Student: The target is a predicted transcriptional regulator from Micromonospora: MPRHVLLAWRIAARTLAGTKGAHVAELGRLEAAVMDVLWQADQPLLVRDVLDGLATDRALAYTTVLTVLDNLHRKGWAAREKDGKAYRYRPAGTREEITARTLRQVLETSTDPDLVLLHFARSASKRELHILKQVLHEREPGE

The starting antibody Fv is: VH: EVTLKESGPALVKPTQTLTLTCTFSGFSLNDKFWPLGWIRQPPGKALEWLANIDWSDKKYYNPSLKNRLTISKDTSKNQVVLTMTNMDPVDTATYYCARVKQLTFVVWGQGTMVTVSS VL: DIQMTQSPSSLSASVGDRVTITCLASEDILKFLAWYQQKPGKAPKLLIYAASSLQSGVPSRFSGSGSGTDYTLTISSLQPEDFATYYCQQADTYRLTFGGGTKVEIK

The two are predicted to dock like this:
């Protein structure tokens, strides 16, 4: 869905309901809550298992959780495999790996990625610079 | 912190049934039974997966072992039991149990050596 | 079933060397790949899960990379305690399979 269409819909819903700013946050919160359930699980989960693991003050339909899981799969946040006639879902990577992927997407969608990197590096903390120096050293050829 | 201990016979005669028990501790008060698996390693050879059991009692077996394996759990005793029928000298190995997380073996027992001979 | 082909089967290296071990899957395993270290007489120890994620307590000289069918374990500067056998394992399907192992020996 185009970003400007989604934003316009959210604004209109907020005006009608008075609290639909929370609705936009709930879509973000529900996706995050589903991923938290998957990351905390010791095994791949059925949709029912994810639904049962969600801590929310709202009743959620099975199909709502299924839709969220399918969207997370399409976006590369979750992987799935058939076990009999149903899919089981699990994280496609660690929280840190997927967070890093999100940062890369922000960089790649900028009009000047090199300038963004320069600003980040020049404002980076001593700890961040130390990490970057370690990675650069590890990637140097040979010794 | 999870600890795992394998127990069972060190010596089994050919054709006999091997029964191995994995006892674990370190559970959370709010957790379901943890997924557990069995892996073996013949002396000087590679690791071979045998079976997994998950918290929902779903069981997965190495298909090359032709229904020789049965895995079960006893949640009241924090135990998982592996039974392997019709033992042969080629089944001589160290048998490990391990905690499974997302189909990866994150904590291993020390292993128990099982020798199959007359 | 997914076959895991590990290479080399053994290698000799000196302390301080950069060591690279490869693992090839017979089909795409979507980065669901683990690496284990095993010292003689000991149980295996998980080093890396999800192809590149370092297990807690594992030194940062260990790293994993790869995608699709091709995966690599790298030890950036080999230490005396790193002489061991290393195994890869695919965690993509419920029928788990291991590589044949790579023995890293002192040169």
């Amino acid at each position: 869905m185009p970003r400007h269409v989604l934003l316009a819909w959210r604004i209109a819903a907020r005006t009608l309901a008075g609290t639909k700013g929370a609705h936009v946050a709930e879509l973000g919160r529900l996706e995050a809550a589903v991923m938290d359930v998957l990351w905390q699980a010791d095994q791949p989960l059925l949709v029912r298992d994810v639904l049962d693991g969600l801590a929310t003050d709202r009743a959620l339909a099975y199909t709502t959780v299924l839709t969220v899981l399918d969207n997370l799969h399409r976006k590369g946040w979750a992987a799935r495999e058939k076990d009999g006639k149903a899919y089981r879902y699990r994280p496609a990577g660690t929280r840190e790996e997927i967070t890093a992927r999100t940062l890369r997407q922000v960089l790649e969608t900028s009009t000047d990625p090199d300038l963004v990197l320069l600003h980040f590096a020049r404002s980076a903390s001593k700890r961040e610079l130390h990490i970057l120096k370690q990675v650069l050293h590890e990637r140097e050829p040979g010794e | 912190e999870v600890t795992l201990k394998e127990s069972g016979p060190a010596l089994v005669k050919p054709t006999q049934t091997l029964t191995l028990t994995c006892t674990f501790s370190g559970f959370s008060l709010n957790d379901k039974f943890w997924p557990l698996g069995w892996i073996r390693q013949p002396p000087g050879k590679a690791l071979e997966w045998l079976a997994n059991i998950d918290w929902s009692d779903k069981k997965y077996y190495n298909p090359s072992l032709k229904n020789r394996l049965t895995i079960s759990k006893d949640t009241s005793k924090n135990q998982v039991v592996l039974t392997m029928t019709n033992m042969d000298p080629v089944d001589t190995a160290t048998y490990y149990c391990a905690r499974v997380k997302q189909l990866t073996f994150v904590v291993w027992g020390q292993g128990t050596m099982v020798t199959v001979s007359s | 079933d997914i076959q895991m082909t590990q290479s080399p089967s053994s290698l000799s290296a000196s302390v301080g060397d950069r060591v690279t071990i490869t693992c090839l899957a017979s089909e795409d395993i979507l980065k669901f790949l683990a690496w284990y270290q095993q010292k003689p007489g000991k149980a295996p120890k998980l080093l890396i899960y999800a192809a590149s994620s370092l297990q807690s307590g594992v030194p940062s000289r260990f790293s994993g990379s790869g995608s699709g069918t091709d995966y690599t374990l790298t030890i950036s500067s080999l230490q005396p305690e790193d002489f061991a056998t290393y195994y890869c394992q695919q965690a993509d399907t419920y029928r788990l399979t291991f590589g044949g192992g790579t023995k890293v020996e002192i040169k």

How does it sit?

Tutor: Every structure here, like every gain, loss or tie, is a computational estimate rather than a measurement. Numbering is sequential along each chain.

Heavy-chain P35, D54, W55 and Q102 gather around the target loop carrying D42 and Q43. Heavy-chain R99 and K58 form salt bridges with target D42 and D83, respectively. Light-chain F32, A91 and D92 meet R90 on a target strand.

Student: Do heavy-chain Y60D and K101D with light-chain Y49N make a weaker binder?

Tutor: Yes, far weaker by prediction. Heavy-chain Y60 normally hydrogen-bonds to target D83, and light-chain Y49 rests against target T94. The variant cannot be placed reliably, so repulsion between the new aspartates and target D83 and D42 is only an inference.

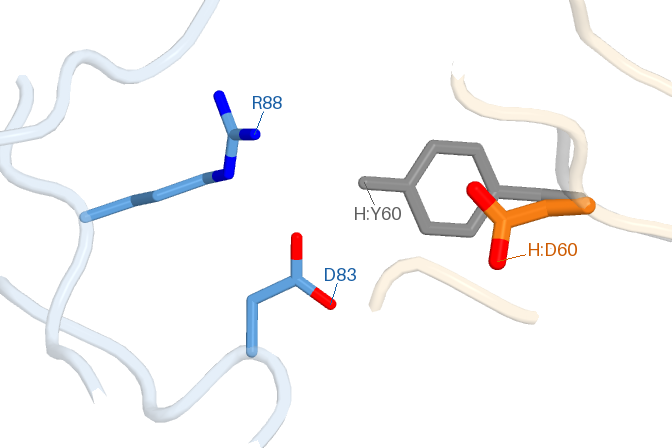
Heavy-chain Y60D is overlaid on the earlier pose, with the old side chain gray, the new orange, and target D83 and R88 blue. Each close-up shows one of several predicted models, with close polar atoms joined by dashes; the text counts only contacts that most of the models share.

Student: With heavy-chain P35G and light-chain L30S, does it hold on differently?

Tutor: It is predicted to hold better, and becomes the current lead. Glycine gives up proline's packing on target D42 and Q43, and heavy-chain W55 loses its hydrogen bonds to Q43. However, heavy-chain F33 gains target A41, D42 and L45, perhaps through added loop flexibility. Light-chain position 30 makes no steady contact either way, though neither substitution is tested alone.

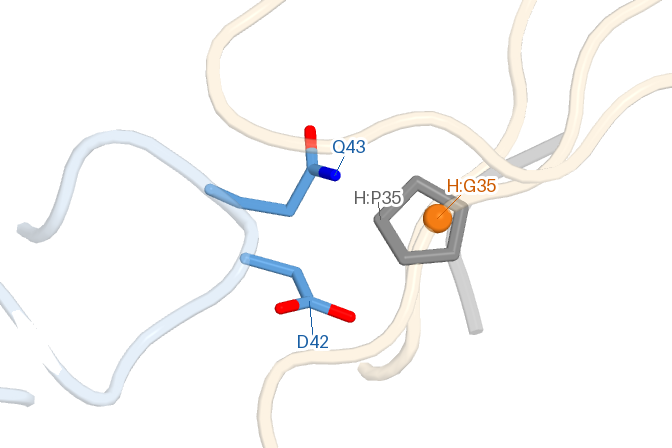
Heavy-chain P35G is shown with target D42 and Q43.

Student: Are light-chain S53N and T93Y worth keeping?

Tutor: No, predicted binding declines. Asparagine packs against target T94 and E97, which serine only grazes, and hydrogen-bonds to E97, while the tyrosine finds no steady partner. Heavy-chain hydrogen bonds to target D83 and Q43 disappear, possibly outweighing the gains.

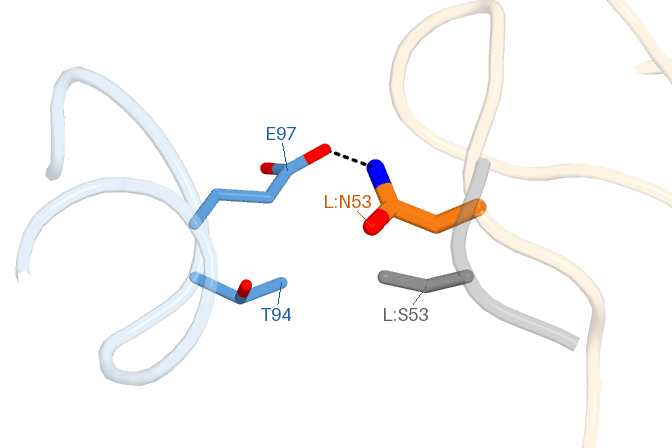
Light-chain S53N is shown with target T94 and E97.

Student: Which way does binding move with heavy-chain L103D and light-chain D92W?

Tutor: Sharply downward in the prediction, with no dependable pose. Tryptophan removes a salt bridge to target R90, and replacing leucine, which lies near target Q43 and R90, may bury a charge.

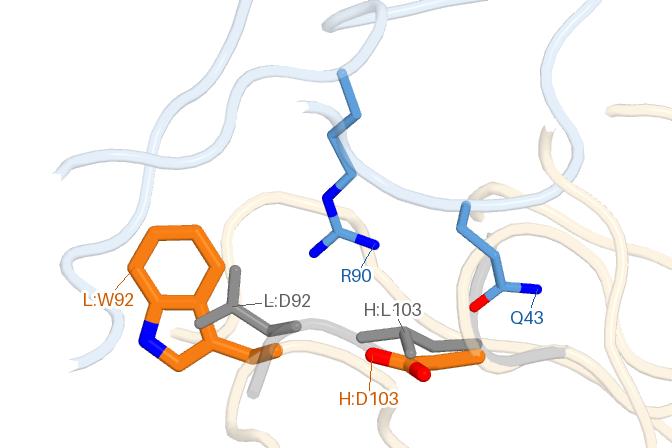
Light-chain D92W and heavy-chain L103D are overlaid on the earlier pose near target Q43 and R90.

Student: Do heavy-chain K58T and K101Y weaken it?

Tutor: Yes, predicted binding is much weaker. In the current lead, heavy-chain K58 pairs with target D83 and heavy-chain K101 lies against target D42. Removing positive charges beside these acids probably hurts, but no trustworthy pose confirms it.

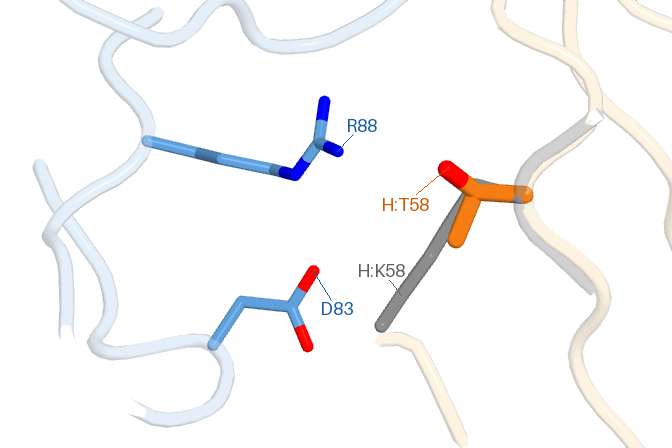
Heavy-chain K58T is overlaid on the earlier pose near target D83 and R88.

Student: Do heavy-chain G35T and V100N with light-chain Y94R change its hold?

Tutor: Yes, the modelled hold loosens. Threonine gains a backbone hydrogen bond to target D42, while asparagine loses valine's to target Q43. Arginine trades tyrosine's packing for salt bridges with target E81 and D83, but approaches the positive R88. Heavy-chain K58 and Y60 lose their bonds to target D83, so the new bridges may come at a price.

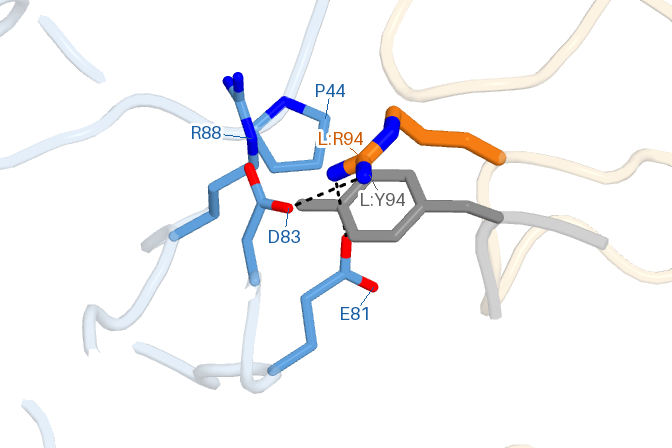
Light-chain Y94R is shown with target P44, E81, D83 and R88.

Student: Would heavy-chain V100K and K101N be worth adopting?

Tutor: No, computed binding falls steeply. The original valine's backbone bonds to target Q43, and the original lysine touches target D42. Shifting the charge one position may disturb CDR-H3, although the variant's placement is uncertain.

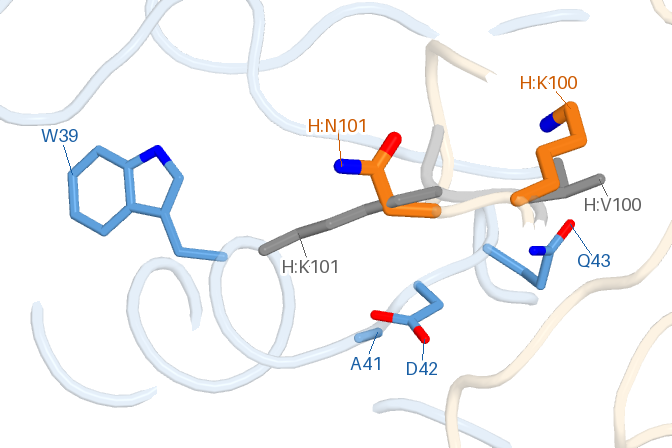
Heavy-chain V100K and K101N are overlaid on the earlier pose near target W39, A41, D42 and Q43.

Student: What direction do heavy-chain G35P, W55F and L103Y take binding?

Tutor: Upward by prediction, making this the current lead. Proline again packs against target D42 and Q43. Phenylalanine leaves tryptophan's partner, target D49, for Q43 and L45. Tyrosine reaches target P44 and hydrogen-bonds to E81. Heavy-chain F33 loses its contacts, but the combined packing seems to compensate.

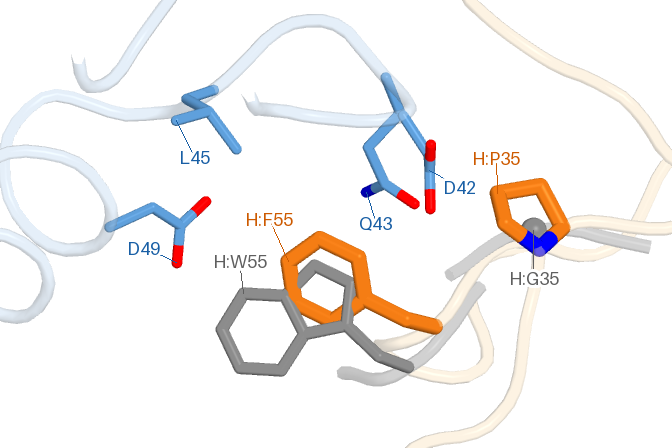
Heavy-chain W55F and G35P are shown with target D42, Q43, L45 and D49.

Student: Is it weaker with heavy-chain F55W and Y60I plus light-chain D92L?

Tutor: Yes, it is predicted to be weaker. Tryptophan loses phenylalanine's grip on target Q43 and L45, suggesting the smaller ring fits this lead better. Isoleucine makes no lasting contact, and leucine preserves the backbone bond to target R90.

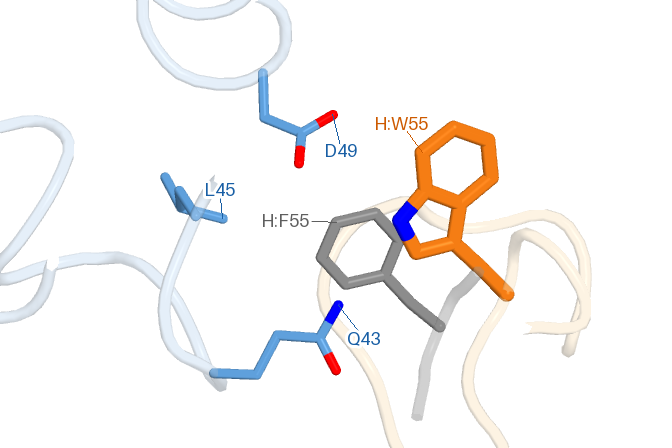
Heavy-chain F55W is shown with target Q43, L45 and D49.

Student: If we swap in light-chain F32L and A91D, does the hold change?

Tutor: It drops greatly in the model, leaving no reliable pose. Light-chain F32 spans target A79, R90 and A92, a surface leucine may cover poorly. Alanine bonds to target R90 through its backbone, and aspartate may crowd that spot.

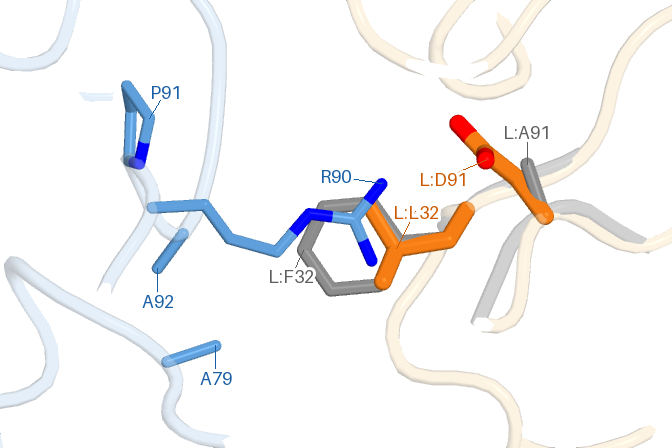
Light-chain F32L and A91D are overlaid on the earlier pose near target A79, R90, P91 and A92.

Student: Should we keep light-chain S52I and S53F?

Tutor: No, expected binding declines. Phenylalanine adds packing on target T94 and E97, but isoleucine loses serine's hydrogen bond to E97, and light-chain F32 slips off target A92. This polar edge may suit hydrophobic groups poorly.

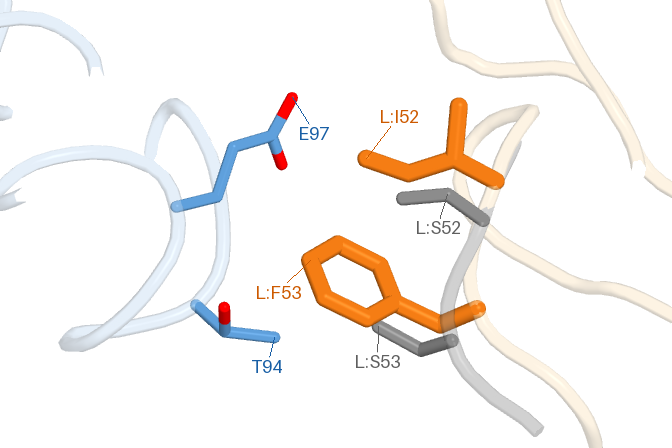
Light-chain S52I and S53F are shown with target T94 and E97.

Student: Where does binding go with heavy-chain Q102W and Y103D?

Tutor: Far downward, the prediction says, and no pose is convincing. Glutamine's side chain hydrogen-bonds to the backbone of target A41 and Q43, which bulky tryptophan is unlikely to reproduce. Aspartate would replace tyrosine's bond to target E81 with a like charge.

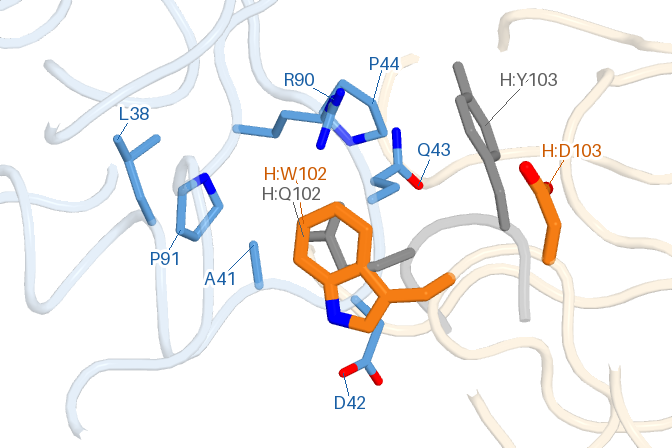
Heavy-chain Q102W and Y103D are shown with target residues including A41, D42, Q43, P44 and R90.

Student: Do heavy-chain K58R and light-chain D92E make it weaker?

Tutor: Not weaker, just about equivalent by prediction, so the current lead stays. Arginine exchanges lysine's salt bridge to target D83 for one to D49, and glutamate keeps the backbone bond to target R90.

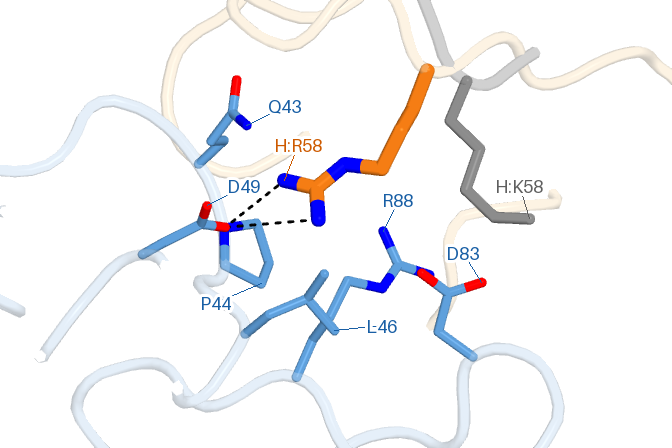
Heavy-chain K58R is shown with target residues including L46, D49 and D83.

Student: Does it hold differently with heavy-chain Y103F and light-chain S53P?

Tutor: Yes, its predicted hold weakens. Phenylalanine still touches target P44 but lacks the hydroxyl that bonds to E81. Proline settles against target T94, while packing on target Q43, L45 and A92 thins elsewhere. Either substitution could be responsible.

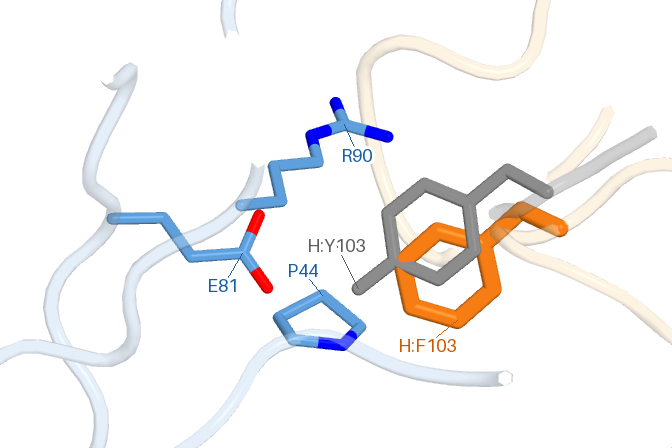
Heavy-chain Y103F is shown with target P44, E81 and R90.

Student: Are heavy-chain Y103L and light-chain D92K worth adopting?

Tutor: Yes, predicted binding improves, and this becomes the current lead. Leucine keeps target P44 but loses E81, and lysine loses the backbone bond to target R90, so their own contacts don't explain it. The benefit may be indirect: heavy-chain Y60 regains its hydrogen bond to target D83, and light-chain Y94 packs against target P44.

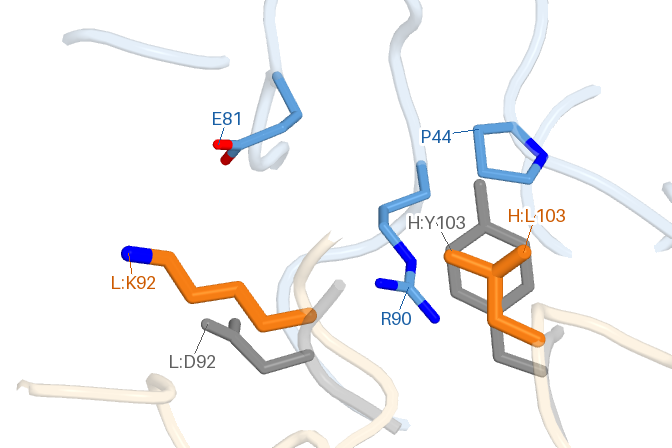
Heavy-chain Y103L and light-chain D92K are shown with target P44, E81 and R90.

Student: Which design ranks highest overall?

Tutor: That last one: VH: EVTLKESGPALVKPTQTLTLTCTFSGFSLNDKFWPLGWIRQPPGKALEWLANIDFSDKKYYNPSLKNRLTISKDTSKNQVVLTMTNMDPVDTATYYCARVKQLTFVVWGQGTMVTVSS VL: DIQMTQSPSSLSASVGDRVTITCLASEDISKFLAWYQQKPGKAPKLLIYAASSLQSGVPSRFSGSGSGTDYTLTISSLQPEDFATYYCQQAKTYRLTFGGGTKVEIK

It differs from the start by heavy-chain W55F and light-chain L30S and D92K. It is predicted to bind far better, with moderate confidence in the interface.

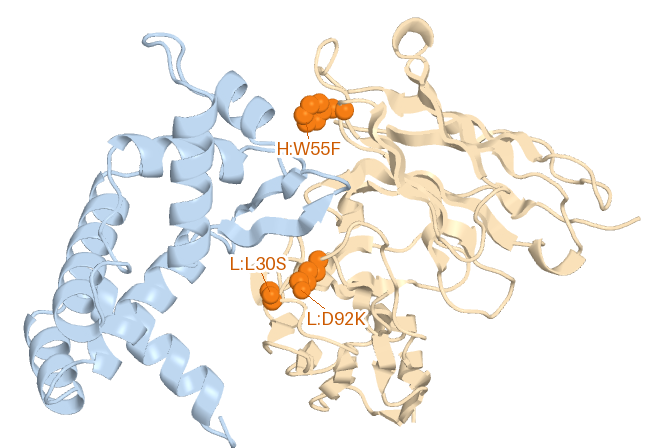
The final complex shows the target pale blue, the binder pale orange, and side chains differing from the start as orange spheres.

Student: What does this target want from a binder?

Tutor: The predictions favor a close fit around the target loop from A41 to L45. Heavy-chain Q102 and D54 supply hydrogen bonds, while heavy-chain P35, F55 and L103 supply nonpolar packing. Target D42 and D83 suit positive partners and hydrogen-bond donors: heavy-chain R99 and W34 for the first, K58 and Y60 for the second. Along the target strands, the models favor aromatic light-chain F32 and Y94 and a small light-chain A91, with light-chain S52 offering a hydroxyl to target E97 nearby.

They disfavor acids at heavy-chain 60, 101 and 103 or light-chain 91, replacing heavy-chain K101 or Q102, and enlarging light-chain S52 or S53. These substitutions all come in combinations, so each individual preference remains an inference.